Substitutions in an antibody Fv against a CDI immunity protein

The target was a CDI immunity protein domain-containing protein from Gammaproteobacteria.

Target sequence: MDKIYNELFSQSFPSDEQLVEFALKRHGYCMDNGYYGVTYPDDLDEYEREVEGQCIPEGMLRINYWDGSENESLVSERDYLSALKNYLTRKGNKELARCLTAA

Starting Fv: VH: QVQLVQSGAEVKKPGASVKVSCKGSGYTSTVYPIHWVRQAPGQRLEWIGEILILNGATKYNQKFKGRVTLTVDISASTAYMELSSLRSEDTAVYYCARLLSKDLGDIWGQGTLVTVSS VL: DVVMTQSPLSLPVTPGEPASISCRSSQSLVDDFGNNDLNWYLQKPGQSPQLLIYGASNRESGVPDRFSGSGSGTDFTLKISRVEAEDVGVYYCMQDYETPFTFGQGTKVEIK

Structure prediction before any mutation:
Amino acid sequence: MDKIYNELFSQSFPSDEQLVEFALKRHGYCMDNGYYGVTYPDDLDEYEREVEGQCIPEGMLRINYWDGSENESLVSERDYLSALKNYLTRKGNKELARCLTAA
Amino acid sequence: QVQLVQSGAEVKKPGASVKVSCKGSGYTSTVYPIHWVRQAPGQRLEWIGEILILNGATKYNQKFKGRVTLTVDISASTAYMELSSLRSEDTAVYYCARLLSKDLGDIWGQGTLVTVSS
Amino acid sequence: DVVMTQSPLSLPVTPGEPASISCRSSQSLVDDFGNNDLNWYLQKPGQSPQLLIYGASNRESGVPDRFSGSGSGTDFTLKISRVEAEDVGVYYCMQDYETPFTFGQGTKVEIK
Repeated sequence: MDKIYNELFSQSFPSDEQLVEFALKRHGYCMDNGYYGVTYPDDLDEYEREVEGQCIPEGMLRINYWDGSENESLVSERDYLSALKNYLTRKGNKELARCLTAA
Repeated sequence: QVQLVQSGAEVKKPGASVKVSCKGSGYTSTVYPIHWVRQAPGQRLEWIGEILILNGATKYNQKFKGRVTLTVDISASTAYMELSSLRSEDTAVYYCARLLSKDLGDIWGQGTLVTVSS
Repeated sequence: DVVMTQSPLSLPVTPGEPASISCRSSQSLVDDFGNNDLNWYLQKPGQSPQLLIYGASNRESGVPDRFSGSGSGTDFTLKISRVEAEDVGVYYCMQDYETPFTFGQGTKVEIK
């Protein structure tokens, strides 16, 4: 998981500031035609939920990543925030990391 | 250039309140907290609290809990600190600051002298 | 709250000579990644505080290389290898390990 999160966070978009902004707003994002991204439950519209059958449980979010093929995983929001906090701290961006509340 | 510009000096009587403003200019991000720090004459710096401009979330030094209120006006890029029930011991220079950011380091306002005298 | 204790509180120096300031914390400032959450500031007369050193030993951009920080855990030192007239002011250590952030008492450096 640490390698997956590092790949997800180290893309040219979003920036570190944007990663924190999106996390605090619980706003999803995607890039590279959907190869990388984060989707919160409230990002799904009615068509996606009811016609396509997509479901993201409360307290969870979906990550998309590329490891030689397209992948998605459901992860807890708490684990995602902890991983982002650790990533930012490792990069020396502790003030941004402190903005994130990990339960 | 990123700057924090504070409101001017204030003279207050004991029991009054004071509201100090801190306006950002050249600011590129709202996710960094604005910290408030004060310094009484001849004394050490003292952290009061912080506020995230993005969502208004706050943390307070317990010493000031109940007397300090931090707020933001997001559209004006301005943070405010209000201190109530003023005492002579609250005479100090009050600073707003963005602390320890990797990209810009520290950015401090110029300070606001608040004098509490009867 | 983390208590920060500086020594000495007053430090008269002769220009060109070294200066050393000690800071001790009431608890370890080492985070989960091994970083020391200790910072050094200079407040020149009539000015806002200026960051010199962050993370115990990292010089902030634009700070002269005569300033260096060292130490770990609870004991930290700021050194000025050759004091210049512009270095006068009050030096503070500050911990950002936990809120409330706390500062040392200050060390007043002045030319004797």

All structures and outcomes described here were computed, and none was measured.

The first step was H:L99G+H:D103T (H: and L: mark the heavy and light chains, each numbered sequentially; target residues have no prefix), and in its presence predicted binding appeared diminished. In CDR-H3, H:L99 had grazed E95, and H:D103 had sat near the similarly charged E17. Removing that repulsion might have helped, but the variant could not be placed reliably, perhaps because glycine loosened the loop.

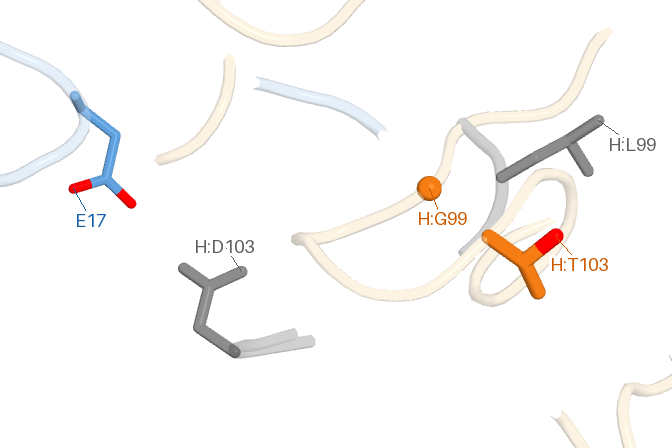
H:D103T and H:L99G overlaid on the parent pose, with old side chains in gray, new ones in orange and target E17 in blue. These views use one predicted model apiece and draw its polar contacts as dashes; a bond that most other predictions lack is treated as absent in the text.

For predicted binding, H:V31H+H:L99H was very harmful. H:V31 in CDR-H1 had nestled against E17, V20, E21 and L96, while H:L99 had only brushed E95. No dependable complex emerged. A larger, polar ring may have fitted poorly in the valine's place, although either histidine could have been responsible.

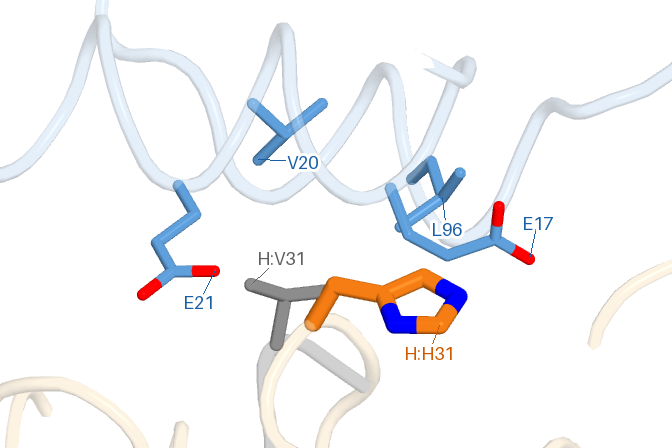
H:V31H overlaid on the parent pose, with target E17, V20, E21 and L96.

Modeling suggested that, upon H:S29P+H:Y32D, the binder lost much of its affinity. H:S29 had scarcely reached E17, but H:Y32 had hydrogen-bonded to it and lain against E17, E95 and L96. The variant had no convincing placement. Aspartate probably put an unwelcome charge among the glutamates, and proline may also have strained CDR-H1.

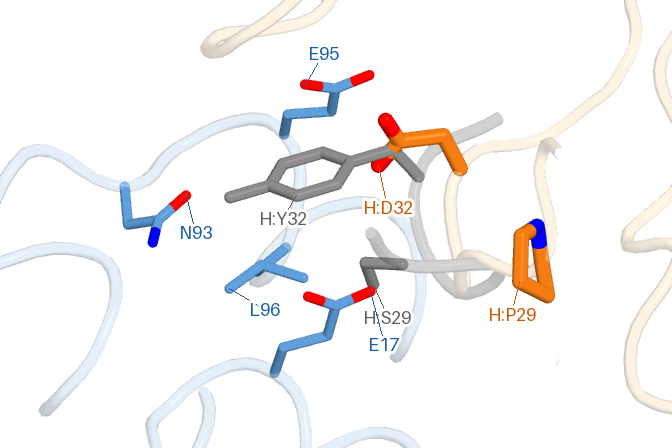
H:Y32D and H:S29P with target E17, N93, E95 and L96.

Modeled next was H:Y32E+H:H35Q, which appeared to impair binding severely. It replaced both the tyrosine that had bonded to E17 and the histidine that had bonded to E95, leaving the binding mode uncertain. A second setback with an acid at H:32 suggested repulsion by this acidic patch, though neither acid was tested alone.

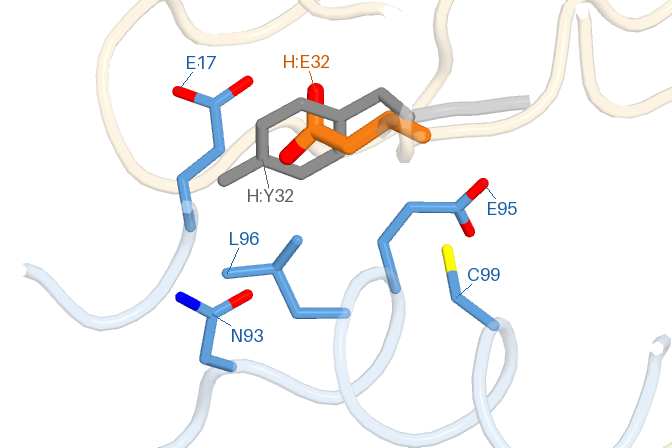
H:Y32E with target E17, N93, E95, L96 and C99.

Predicted binding under H:L99F+H:L100V was preserved, and the parent sequence was kept. Phenylalanine made fuller contact with E95 than leucine had, while H:100 stayed at its fringe. Elsewhere, H:K102 lost its hydrogen bond to the K91 backbone, but like-charge encounters at H:K59 and H:D103 also disappeared, so gains and losses may have cancelled.

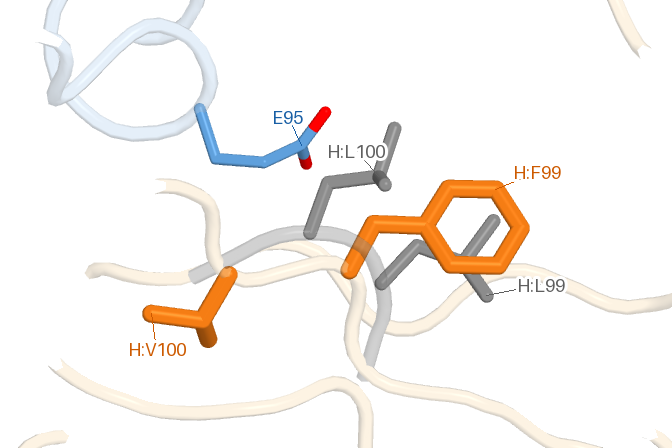
H:L99F and H:L100V with target E95.

With the parent sequence as the baseline, H:L99K+L:T99D raised predicted affinity, and both substitutions were carried forward. L:T99 in CDR-L3 had hardly engaged R98, whereas aspartate formed a salt bridge with it. The lysine at H:99 remained as marginal to E95 as leucine had been. L:N35 gained a hydrogen bond to the T89 backbone, while H:P33 eased away from E95 and C99, and H:L54 from K25. Pairing an acid with the target's arginine seemed the likeliest source of the gain.

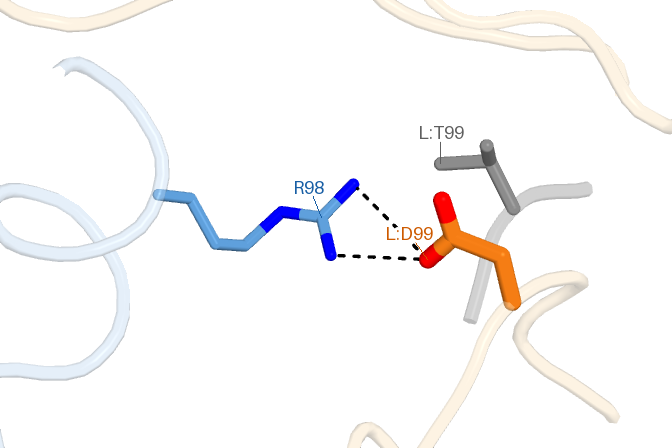
L:T99D with target R98.

In the presence of H:K99L+H:S101N, predicted binding appeared unaffected, so the parent sequence stood. The restored leucine skimmed E95 as lysine had, and asparagine gave up the serine's faint contact with E17. That glutamate exchanged its hydrogen bond from H:Y32 for one from H:S29. The result suggested that the lysine had contributed little to the preceding gain.

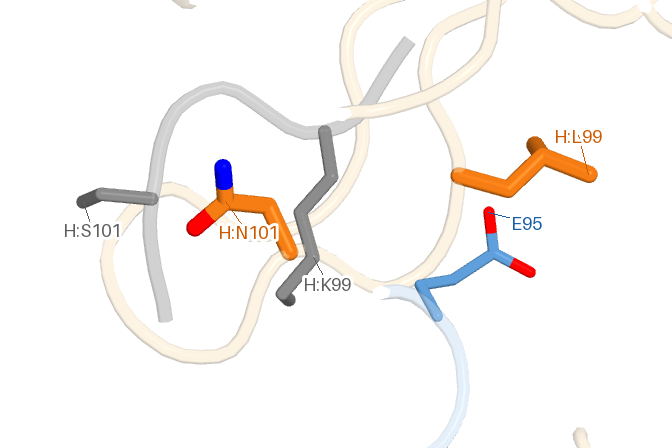
H:S101N and H:K99L with target E95, the parent overlaid on the variant's pose.

For computed binding, H:K99L+L:N35D was harmful. H:99 again stayed peripheral, but the aspartate in CDR-L1 lost the asparagine's hydrogen bond to the T89 backbone and found no lasting partner. An amide can donate a hydrogen bond to a backbone carbonyl and a carboxylate cannot, which plausibly explained the decline despite added contacts from H:P33 and H:K102.

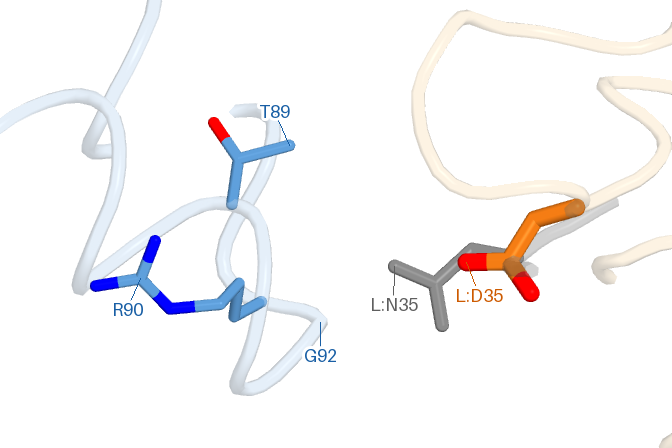
L:N35D with target T89, R90 and G92.

Modeling suggested that, upon H:V31Q+L:F101Y, the binder lost a great deal of affinity. H:V31 had rested on E17, V20 and L96, and L:F101 in CDR-L3 on R98. Both replacements added size and polarity at nonpolar contacts. Without a trustworthy structure for the variant, their effects could not be separated.

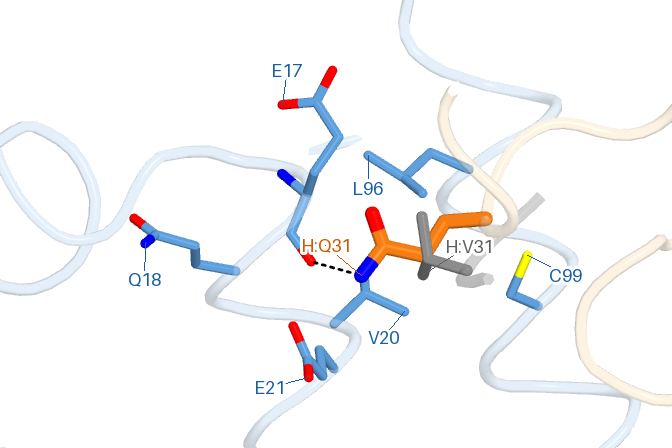
H:V31Q with target E17, Q18, V20, E21, L96 and C99.

The next step modeled H:P33L+H:K99L, which appeared to enhance binding greatly and gave the new parent sequence. H:P33 had made only glancing contact with E95 and C99, but leucine settled against R98 and C99. Nearby, H:E50 closed onto R98 and H:L52 onto A102. H:S29 bonded to E17 as H:Y32 let go of it, and H:V31 left L96. Because H:99 remained marginal, and its reversion had accompanied no gain before, better nonpolar filling at H:33 was the probable cause.

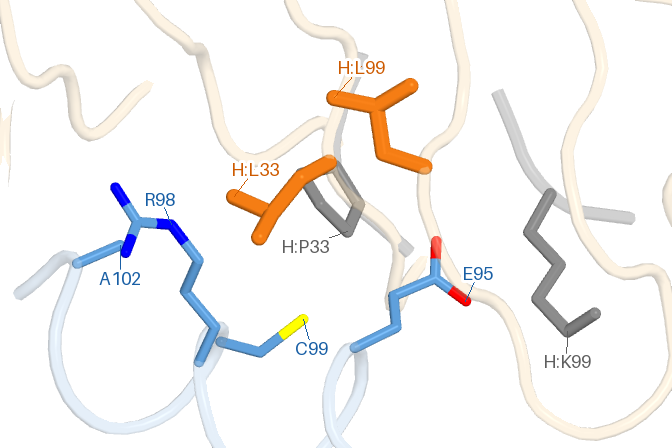
H:P33L and H:K99L with target E95, R98, C99 and A102.

Predicted binding under H:S29R+H:L33Y was impaired. Arginine turned the serine's hydrogen bond with E17 into a salt bridge, and tyrosine still lay against R98 and C99. H:V31 gained contact with L96 and C99, although H:L52 lost A102. These contacts did not readily explain the decline; the larger ring may have disturbed the fit around it.

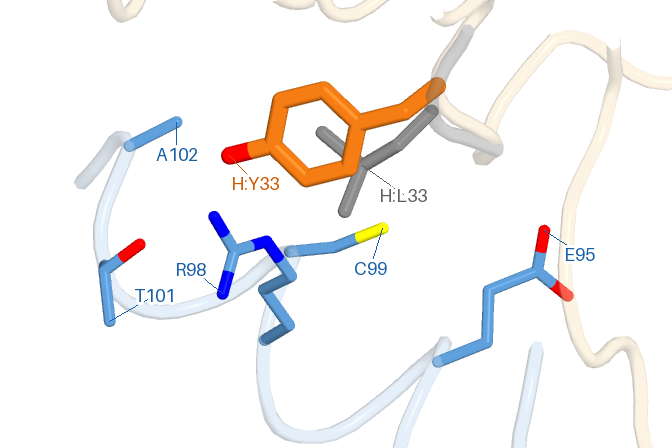
H:L33Y with target E95, R98, C99, T101 and A102.

Relative to the parent sequence, H:L52Y+H:K102H lowered predicted affinity sharply. The tyrosine in CDR-H2 met L24, C99 and A102 just as leucine had, but H:L54 lost L24 and H:V31 lost E17. Histidine gave up the lysine's hydrogen bond to the K91 backbone and most of its contact with N93. Crowding at H:52 and a weaker hold by CDR-H3 could both have contributed.

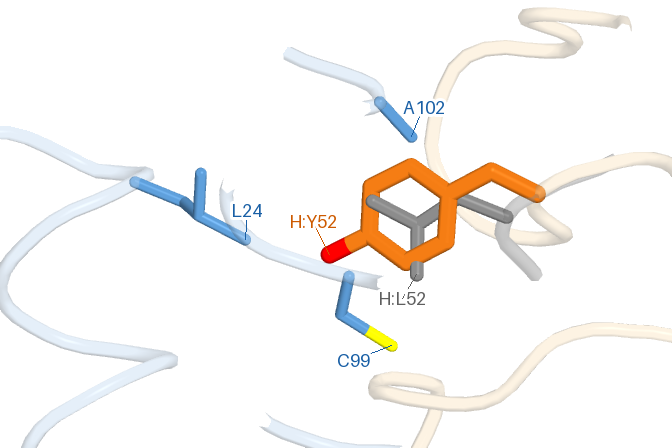
H:L52Y with target L24, C99 and A102.

In the presence of H:K102P+L:D99T, modeled binding appeared diminished. Proline kept the contact with N93 but not the bond to K91, and the return to threonine removed the salt bridge from L:99 to R98. The bridge between H:R98 and E95 also went, as did the bond from H:K59 to T101, though H:H35 bonded to E95. This was consistent with a useful acid at L:99, without isolating it.

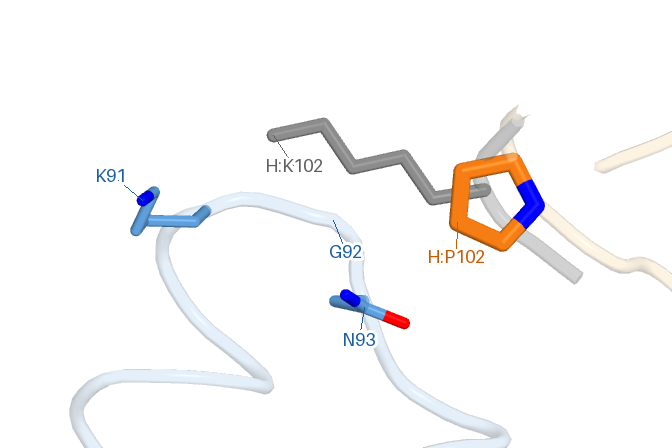
H:K102P with target K91, G92 and N93.

For predicted binding, H:K59S+L:D96Y was inconsequential, and it was not retained. Serine lost the lysine's hydrogen bond and packing with T101, but also removed a positive charge from beside R98. Tyrosine replaced the aspartate's salt bridge to K94 with simple packing. H:L100 drew up to K94 and E95, forming a backbone hydrogen bond with the latter as H:S101 lost its own bond there. These exchanges apparently balanced.

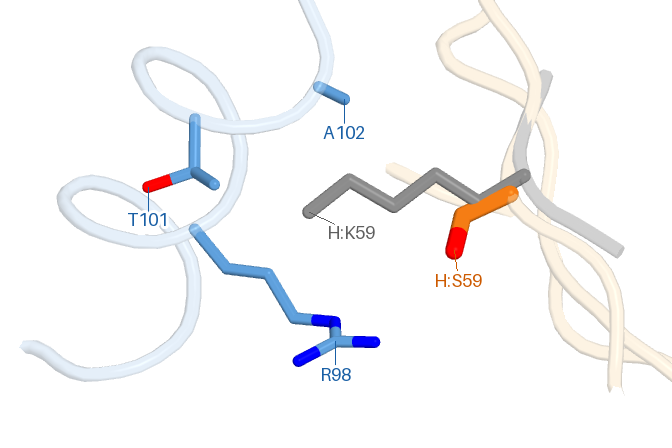
H:K59S with target R98, T101 and A102.

Modeling suggested that, upon H:L33E+H:K102Y, the binder suffered a large loss of affinity. Glutamate kept the leucine's contacts with R98 and C99 and even added a salt bridge to R98, while tyrosine stayed against N93 without the lysine's bond to K91. Burying a carboxylate beside C99 may have cost more than the bridge repaid, although the change at H:102 could equally have mattered.

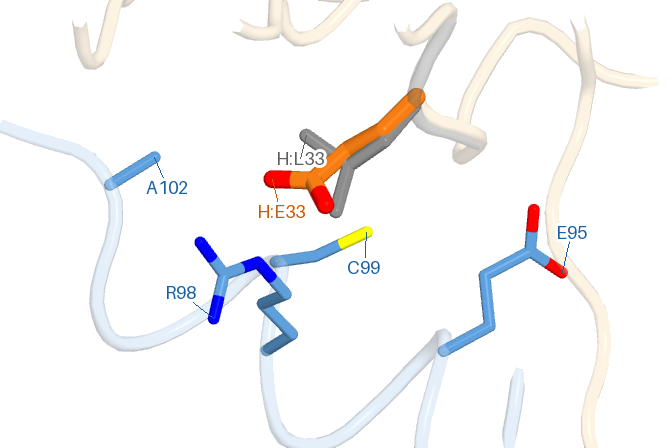
H:L33E with target E95, R98, C99 and A102.

When H:L52V+L:F101W was modeled, it appeared to leave binding unaffected, and the parent sequence remained. The shorter valine kept C99 but no longer reached L24 or A102, and tryptophan covered R98 as phenylalanine had. New contacts from H:L33 to E95 and from H:L54 to K25 may have offset that shortfall and further losses at H:A57 and H:K59.

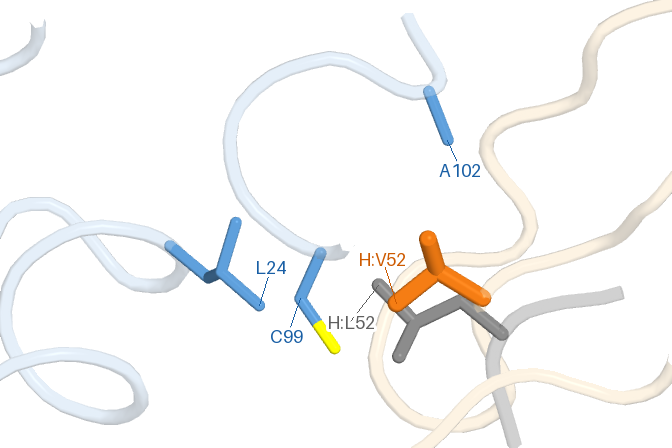
H:L52V with target L24, C99 and A102.

Predicted binding under H:V31T+H:L99I was preserved, and neither substitution was adopted. Threonine kept the valine's contact with V20 while losing E17 and E21, and isoleucine, like leucine, only grazed E95. Threonine is polar but shaped like valine, so set beside histidine and glutamine it suggested that compactness mattered most at H:31.

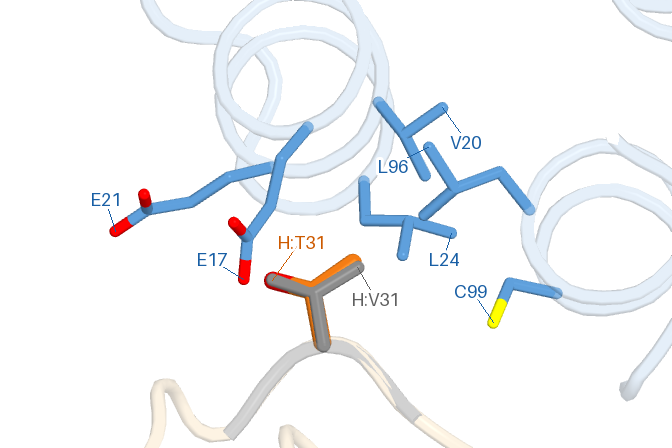
H:V31T with target E17, V20, E21, L24, L96 and C99.

The best design overall carried H:P33L+L:T99D, with H:99 back at its original leucine. It was predicted to bind far better than the start, through a confidently modeled interface.

Final Fv: VH: QVQLVQSGAEVKKPGASVKVSCKGSGYTSTVYLIHWVRQAPGQRLEWIGEILILNGATKYNQKFKGRVTLTVDISASTAYMELSSLRSEDTAVYYCARLLSKDLGDIWGQGTLVTVSS VL: DVVMTQSPLSLPVTPGEPASISCRSSQSLVDDFGNNDLNWYLQKPGQSPQLLIYGASNRESGVPDRFSGSGSGTDFTLKISRVEAEDVGVYYCMQDYEDPFTFGQGTKVEIK

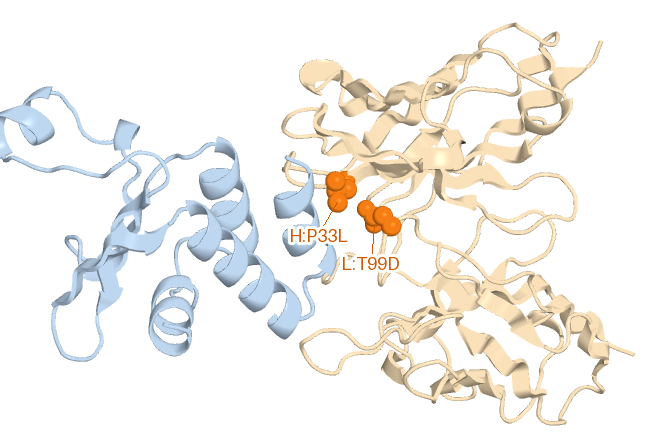
The final complex, with the target in pale blue, the binder in pale orange and side chains that differ from the start as orange spheres.

The predictions favored a binder that enclosed target R98 and C99, with leucine at H:33 against both, acids at H:50 and L:99 pairing with the arginine, and an aromatic ring at L:101 beside it. They also favored modest side chains over the neighboring helical surface: valine or threonine at H:31 against V20, and aliphatic residues at H:52 and H:54 around L24, C99 and A102.

Polar contacts completed the site. H:S29 bonded to E17, H:R98 and H:S101 engaged E95, and L:D37 and L:D96 paired with K94. H:K102 reached the K91 backbone, and L:F33 covered the adjacent N86, T89 and R90. Every variant that replaced H:K102 fared worse, whereas H:99 accepted several sizeable side chains, and H:K59 and L:D96 could be exchanged together without evident cost.

Since substitutions came in pairs, the warnings remained inferences. The predictions disfavored acids at H:32, H:33 and L:35, larger polar residues at H:31, and tyrosine at H:33 or H:52. An added salt bridge accompanied better predicted binding where it replaced a marginal contact, but not in variants that also gave up the well-fitting leucine at H:33.